Engineer: The target is an SseB protein N-terminal domain-containing protein from Bacillaceae, possibly one domain of it: MSTPFNTLEKALIDAMSSNEKVAGFYDVLKDSSVWLVQKQGLQKNSPFSLDHVHIMEKKQKKLLPVFSSEFPIRKMFQKNTAVQVPFRELLQMLDDQTGIILNPDTPLSKLLIPQELGMMKSGQNYFK

The starting minibinder has 89 residues: MIKIFTDDEKKEVKVIYGGEEFVVNPNQELDIVIDEKLSDEEIKKIEKELKKLPKPFYYHFQRLGENKFYLEIKPSPTREELLEFYAEQ

Structure prediction before any mutation:
């Protein structure tokens, strides 16, 4: 069966099937763009800002929901609420207390805790 | 000290850390930060136990600093779950 998994989704599936591929997922993620849920009422051409996106809070932890594709967002929210951001730019904008939850509430979900995000920002070798 | 026990017949993993017991099964995952200084020998022991995890479990064990580690254990998605994920697009 041929599936339409994109590059990021394929890397995640591979990492969830083999621990040896986990580092590869993080490398792919750093070079990927992800989709965010933008707060309603913003102008279409507004510069991206974290003040303009929805952030979840769970068990006193802030989690920014991001998605590997725009389709879940378009199904759940009004048109023009999905915004695509390069992951490296997103890393530079997050404070050190906010984690990321990729594809929340799906089989392809992945939690990225603030400490991991900090290591990705610094360029530290994640798996040596 | 962290301890990891597996039960392949039940498809279950038990983790004991900080006086607490965490159970991982197809419906329950684990993500914890371990605030503990671990020697190289202790780290190798933990990795050896993690490599024994039964299918379908995925793990990610990562040093975060001198006295800090991250451990994630969760079930990998089944083929059926992946197909259902795509059918909903």
């Amino acid at each position: 069966m041929s599936t339409p998994f994109n590059t990021l989704e394929k890397a995640l599936i591979d990492a969830m099937s083999s621990n040896e591929k986990v580092a590869g997922f993080y490398d792919v993620l750093k070079d990927s763009s992800v989709w965010l849920v933008q707060k309603q009422g913003l102008q279409k051409n507004s510069p991206f800002s974290l003040d303009h996106v929805h952030i979840m809070e769970k068990k006193q932890k802030k989690l920014l929901p991001v998605f590997s594709s725009e389709f879940p967002i378009r199904k759940m929210f009004q048109k023009n609420t999905a915004v695509q951001v390069p992951f490296r730019e997103l890393l530079q904008m997050l404070d050190d207390q906010t984690g990321i939850i990729l594809n929340p509430d799906t089989p392809l979900s992945k939690l990225l805790i603030p400490q991991e995000l900090g290591m990705m920002k610094s360029g530290q070798n994640y798996f040596k | 000290m962290i301890k990891i026990f597996t039960d392949d017949e039940k498809k279950e993993v038990k983790v004991i850390y900080g006086g607490e017991e965490f159970v991982v099964n197809p419906n329950q995952e684990l993500d914890i930060v371990i605030d503990e200084k671990l020697s190289d020998e202790e780290i190798k022991k933990i990795e050896k136990e993690l490599k024994k995890l039964p299918k379908p479990f995925y793990y990610h064990f990562q040093r975060l600093g001198e006295n800090k580690f991250y451990l994630e254990i969760k079930p990998s998605p089944t083929r059926e779950e992946l197909l259902e994920f795509y059918a909903e697009q």

Where do they meet?

Analyst: Binder strands lie against target Met16, Asn19, Val22 and Tyr26, and against residues from Ser109 to Phe127. The binder's second helix covers target loops around Phe5 and Pro107. All structures and binding effects here are computed, and none is measured.

Engineer: With the start as our reference, what does the binder mutant Tyr59Asn + Lys74Met do?

Analyst: It is predicted to be damaging. Both strand positions lose hydrogen bonds, Tyr59 to target Asn19 and Lys74 to the backbone of target Ser109. Their replacements only graze the target, and neither swap can be blamed alone.

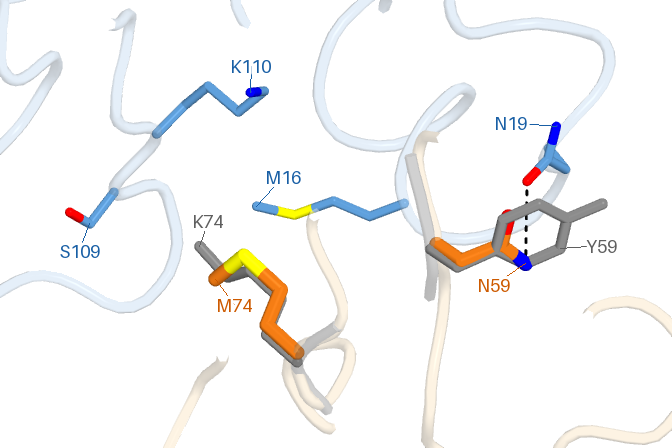
Tyr59Asn + Lys74Met near target Asn19 and Ser109, with old side chains gray, new ones orange and target residues blue. Each close-up shows one of several predicted models, with close polar atoms joined by dashes; a bond that most other predictions lack is treated as absent in the text.

Engineer: And Lys74His + Leu82Gln?

Analyst: That is predicted to be tolerated, and the reference stays. His74 gives up the backbone bond. On the helix, Gln82 loses target Phe5 but still meets Ile13 and Leu108, while binder Leu83 picks up Phe5, perhaps compensating.

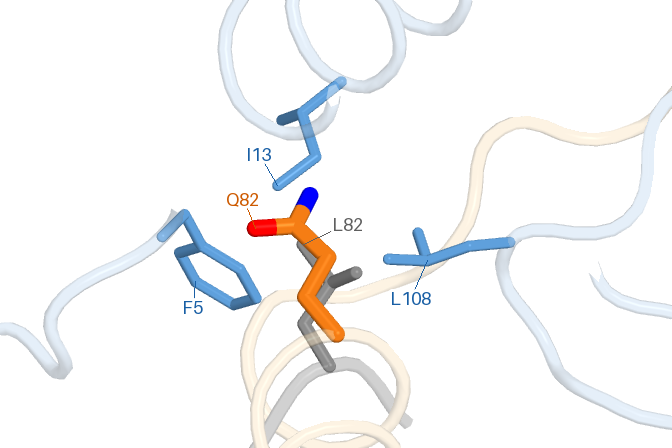
Leu82Gln beside target Phe5, Ile13 and Leu108.

Engineer: What about Glu81Lys + Leu82Glu?

Analyst: The modelled interface deteriorates. Position 81 loosens from target Pro107, and Glu82 only skims the hydrophobic patch that leucine covered. A charge is plausibly costly to bury there.

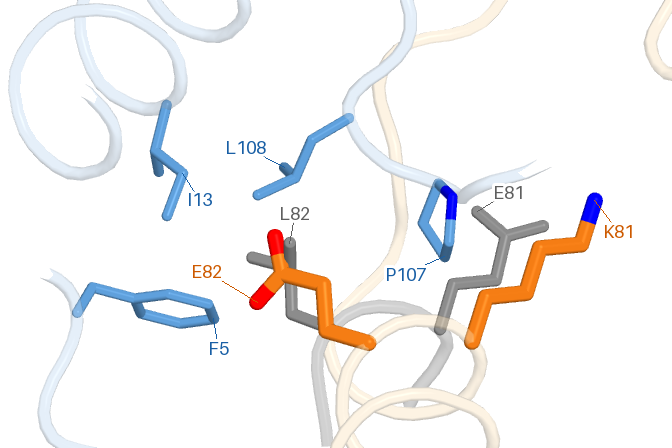
Glu81Lys + Leu82Glu with target Phe5, Ile13, Pro107 and Leu108.

Engineer: How does Lys74Met + Leu82Phe + Glu88Gln fare?

Analyst: It gives a large predicted loss. The swaps replace the lysine bonded to target Ser109, the leucine against target Phe5 and a loop glutamate near target Lys75. The binder cannot be placed reliably, so its new contacts are unknown.

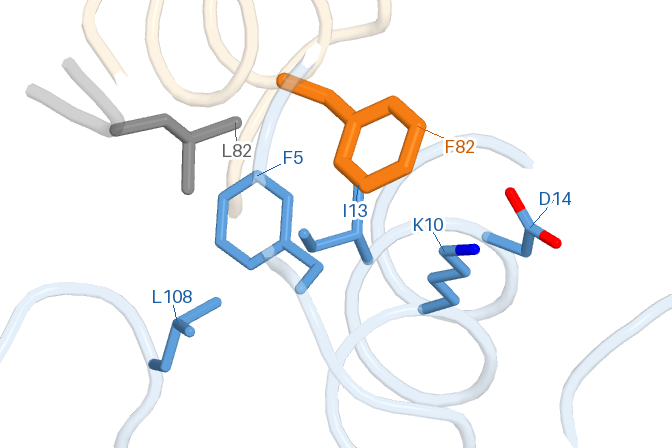
Leu82Phe laid onto the reference pose, near target Phe5, Ile13 and Leu108.

Engineer: And Glu81Val + Leu82Phe?

Analyst: The calculation disfavors it. Val81 keeps target Pro107, and Phe82 trades target Ile13 for Pro107. Binder Phe85 and Tyr86 lose target Leu108 and Pro4 respectively, suggesting that the bulkier ring disturbs its helix neighbours.

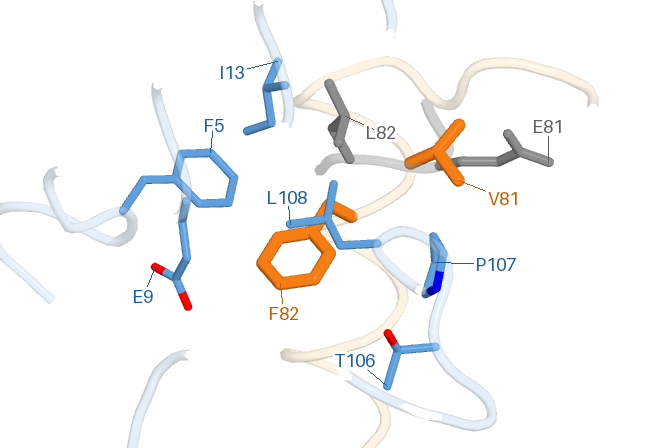
Glu81Val + Leu82Phe among target Phe5, Ile13, Pro107 and Leu108.

Engineer: What comes of Arg63Trp + Leu83Met?

Analyst: The prediction is essentially unchanged. Strand residue Arg63 only brushes target Met119, whereas tryptophan rests on target Tyr126. Position 83 loses target Met1, so the effects may cancel.

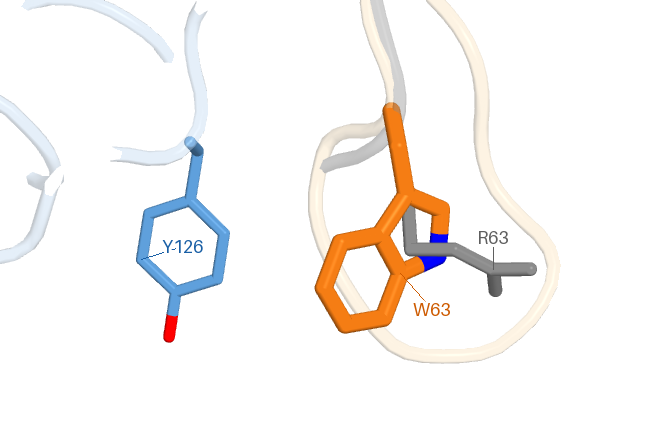
Arg63Trp beside target Tyr126.

Engineer: And Val33Tyr + Phe85Glu?

Analyst: It is predicted to be severely damaging, with no dependable pose. Val33 hardly reaches target Ile113, but Phe85 lies across target Thr106, Pro107 and Leu108. Replacing that ring with a charge is a likely cause, though tyrosine's bulk could also matter.

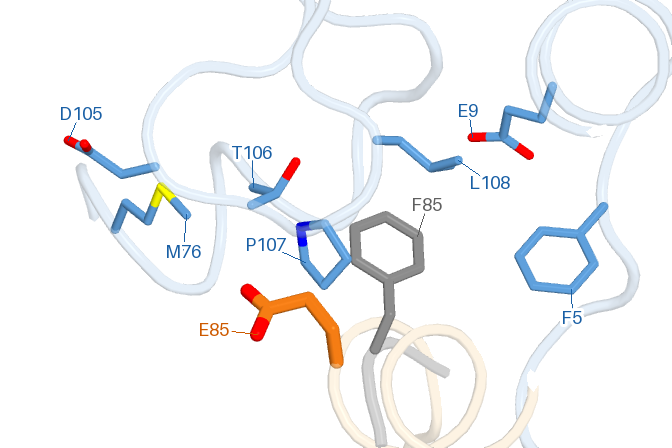
Phe85Glu with target Thr106, Pro107 and Leu108.

Engineer: What does Gln62His + Glu72His do?

Analyst: The modelled interface holds level. Strand position 62 exchanges a hydrogen bond to the target Tyr126 backbone for one to Glu116. His72 gives up the salt bridge to target Lys110, which seems dispensable in this combination.

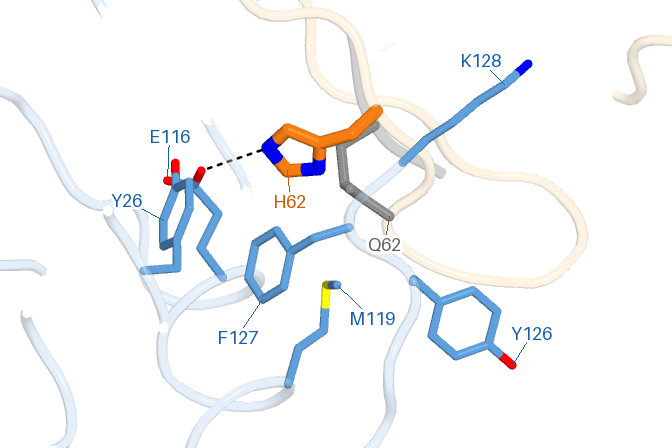
Gln62His near target Glu116, Tyr126 and Phe127.

Engineer: And Tyr59Phe + Arg63Phe?

Analyst: This pair is predicted to be tolerated, leaving the start as the reference. Phe59 still lies against target Asn19 and bonds to it through the binder backbone, so the hydroxyl appears unnecessary. Phe63, like arginine, only grazes target Met119.

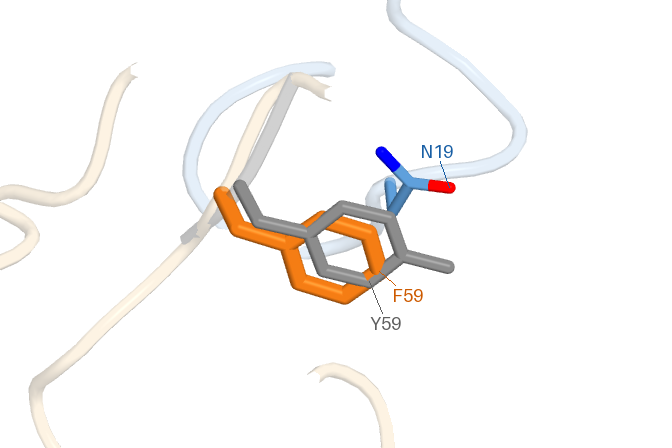
Tyr59Phe beside target Asn19.

Engineer: How about Pro75Met + Glu88Tyr?

Analyst: It is a predicted gain and becomes the reference. Tyr88 settles against target Lys75, which glutamate scarcely reaches; a ring can lie along lysine's hydrocarbon stem. Binder position 75 has no lasting contact either way, though removing proline might help its strand.

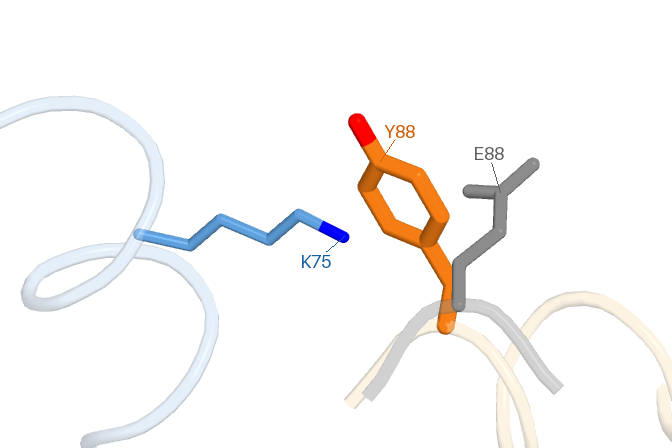
Glu88Tyr beside target Lys75.

Engineer: What does Gln62Arg + Leu83Glu do on that background?

Analyst: The modelled interface improves, and both swaps carry forward. Gln62 touches target Tyr126, whereas arginine reaches target Val22, Tyr26 and Phe127, hydrogen-bonds to Tyr26 and forms a salt bridge with Glu116, despite the nearby positive Lys110. The pose shifts, and binder His60 now bonds to target Lys110 and the Ala15 backbone. Position 83 has no steady contact before or after.

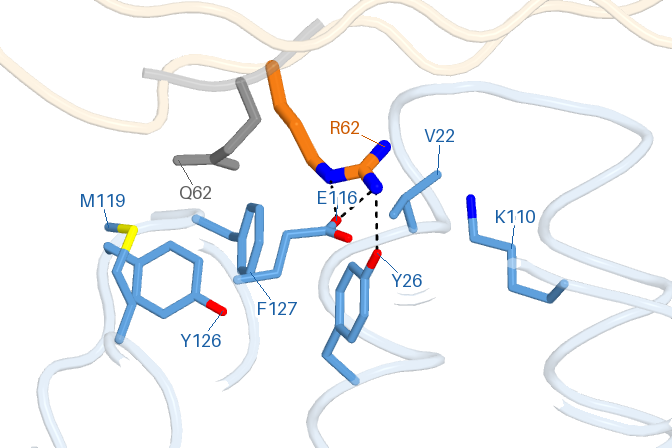
Gln62Arg among target Val22, Tyr26, Lys110, Glu116 and Phe127.

Engineer: And Arg62Phe + Tyr86Phe?

Analyst: That brings a predicted loss. Phe62 keeps the hydrophobic contacts but lacks arginine's hydrogen bond and salt bridge. On the helix, Phe86 leaves target Phe71 and Pro107 for Pro4, Glu9 and Ile13. Either change could be responsible.

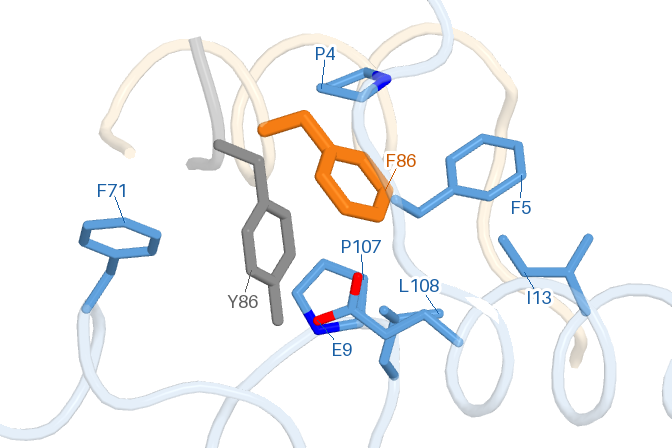
Tyr86Phe with target Pro4, Phe5, Ile13, Phe71 and Pro107.

Engineer: What about Glu81Thr + Tyr88Asn?

Analyst: It is disfavored by the calculation. Thr81 sits more closely on target Pro107, and Asn88 loses only a faint touch on target Phe71, which explains little. Elsewhere, binder His60 and Phe61 lose hydrogen bonds to target Ala15 and Asn19, which may matter more.

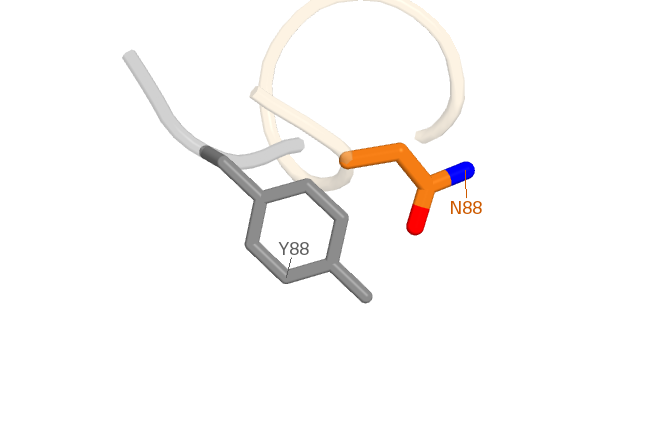
Tyr88Asn with the old binder laid onto the new pose and no target residue close enough to draw.

Engineer: And Lys68Leu + Ser76Ala + Ala87Gly?

Analyst: This mutant is predicted to be advantageous and becomes the reference. Strand residue Leu68 rests on target Gln115, which lysine only skims, and binder Leu64 joins it. Positions 76 and 87 lose faint contacts with target Met16 and Met1. Closer packing around Gln115 is a plausible reason, but no swap is isolated.

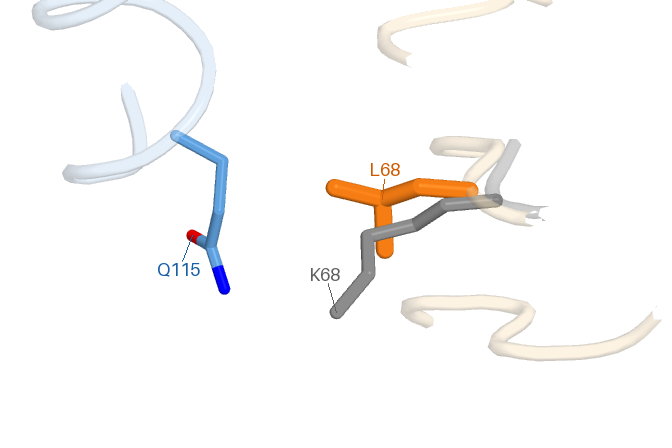
Lys68Leu beside target Gln115.

Engineer: How does Arg62Ile + Tyr88Asn fare?

Analyst: The calculation favors it, so it is the new reference. By this stage Arg62 has no salt bridge, touching target Val22 and Tyr26 and bonding to the Asn125 backbone. Ile62 meets target Val22 and Phe127, a nonpolar setting that may suit it. Asn88 gives up target Ser2, Thr3 and Phe5, while binder Tyr86 and Gln89 gain target Thr3 and Phe71. Tyr88Asn thus appears in both a predicted loss and a predicted gain.

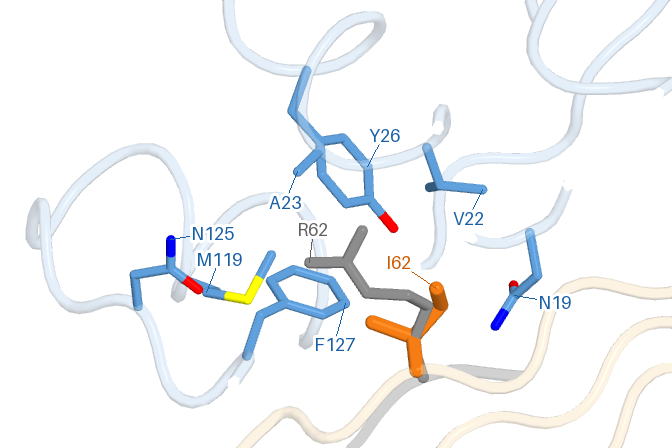
Arg62Ile among target Val22, Tyr26, Asn125 and Phe127.

Engineer: And Phe5Tyr + Val23Ile + Lys74Ala in the binder?

Analyst: The predicted effect is neutral, and the reference stays. Binder positions 5 and 23 make no stable target contact in either form. Ala74 loses the hydrogen bonds to target Ser109, again suggesting that they contribute little.

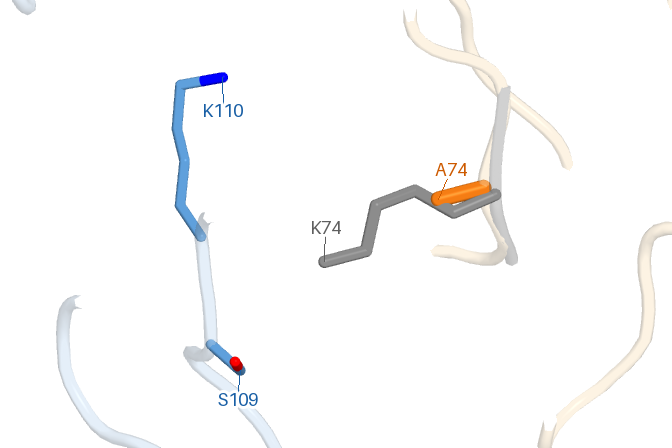
Lys74Ala near target Ser109 and Lys110.

Engineer: What does His60Glu + Leu82Phe do?

Analyst: The modelled interface deteriorates sharply. Glu60 gains a hydrogen bond to target Tyr26 and a salt bridge with Lys110, but loses the Ala15 backbone bond and approaches the negative Glu116. Binder Phe61 also loses its bond to target Asn19. Repulsion may contribute, but so may Phe82, although it keeps leucine's partners.

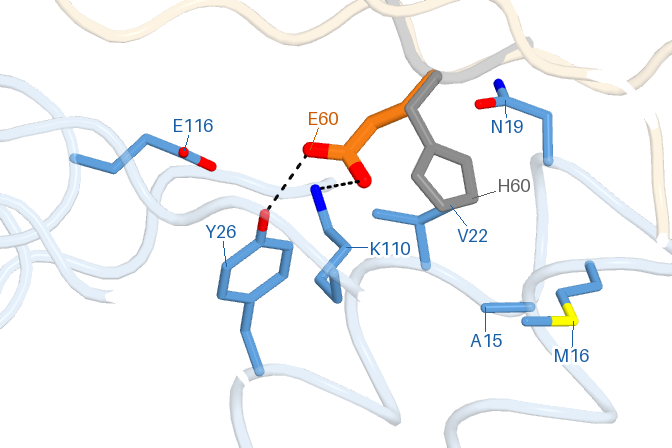
His60Glu among target Ala15, Tyr26, Lys110 and Glu116.

Engineer: And Phe61Tyr + Leu82His?

Analyst: It is strongly disfavored by the calculation. In the reference, Phe61 bonds through its backbone to target Asn19, and Leu82 covers target Phe5, Pro107 and Leu108. A polar ring may fit that patch poorly, but the mutant has no trustworthy pose to confirm it.

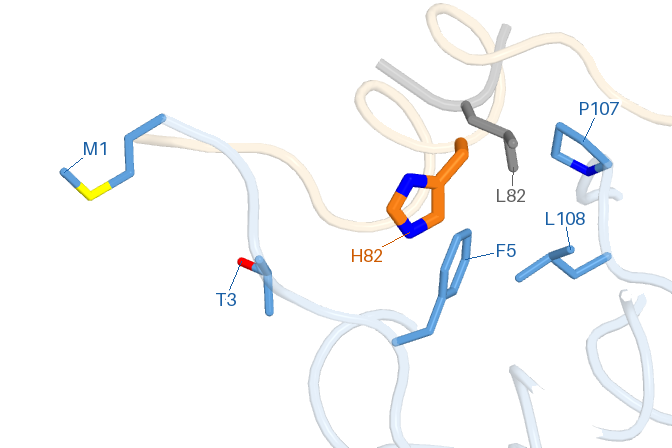
Leu82His with target Phe5, Pro107 and Leu108.

Engineer: Which design is best overall?

Analyst: The one carrying Gln62Ile + Lys68Leu + Pro75Met + Ser76Ala + Leu83Glu + Ala87Gly + Glu88Asn. It shows a large predicted gain over the start, with a confidently modelled interface.

Its sequence is: MIKIFTDDEKKEVKVIYGGEEFVVNPNQELDIVIDEKLSDEEIKKIEKELKKLPKPFYYHFIRLGENLFYLEIKMAPTREELEEFYGNQ

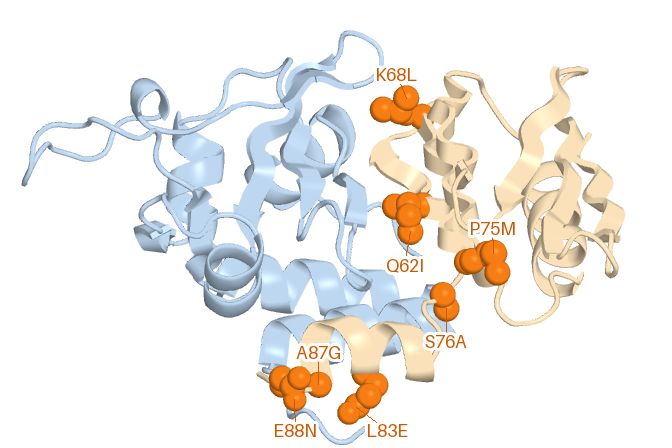
The whole final complex, with the target pale blue, the binder pale orange and side chains that differ from the start as orange spheres.

Engineer: So what does this target want from a binder?

Analyst: The predictions favor two largely nonpolar contact areas. On the binder strands, Ile62 meets target Val22 and Phe127, Leu64 and Leu68 cover target Gln115, and Tyr70 lies on target Ile113 and Glu116. Beside them, His60 bonds to the target Ala15 backbone, while a ring at 59 and the Phe61 backbone engage target Asn19. On the helix, they favor leucine at 82 and aromatic rings at 85 and 86, together covering target Phe5, Phe71, Pro107 and Leu108. Binder positions 63, 72 and 74 appear more permissive.

The predictions argue against glutamate at 60, 82 or 85, and against rings at 82, although flexible, neutral glutamine is tolerated there. Every mutant combines swaps, so each of these preferences remains an inference.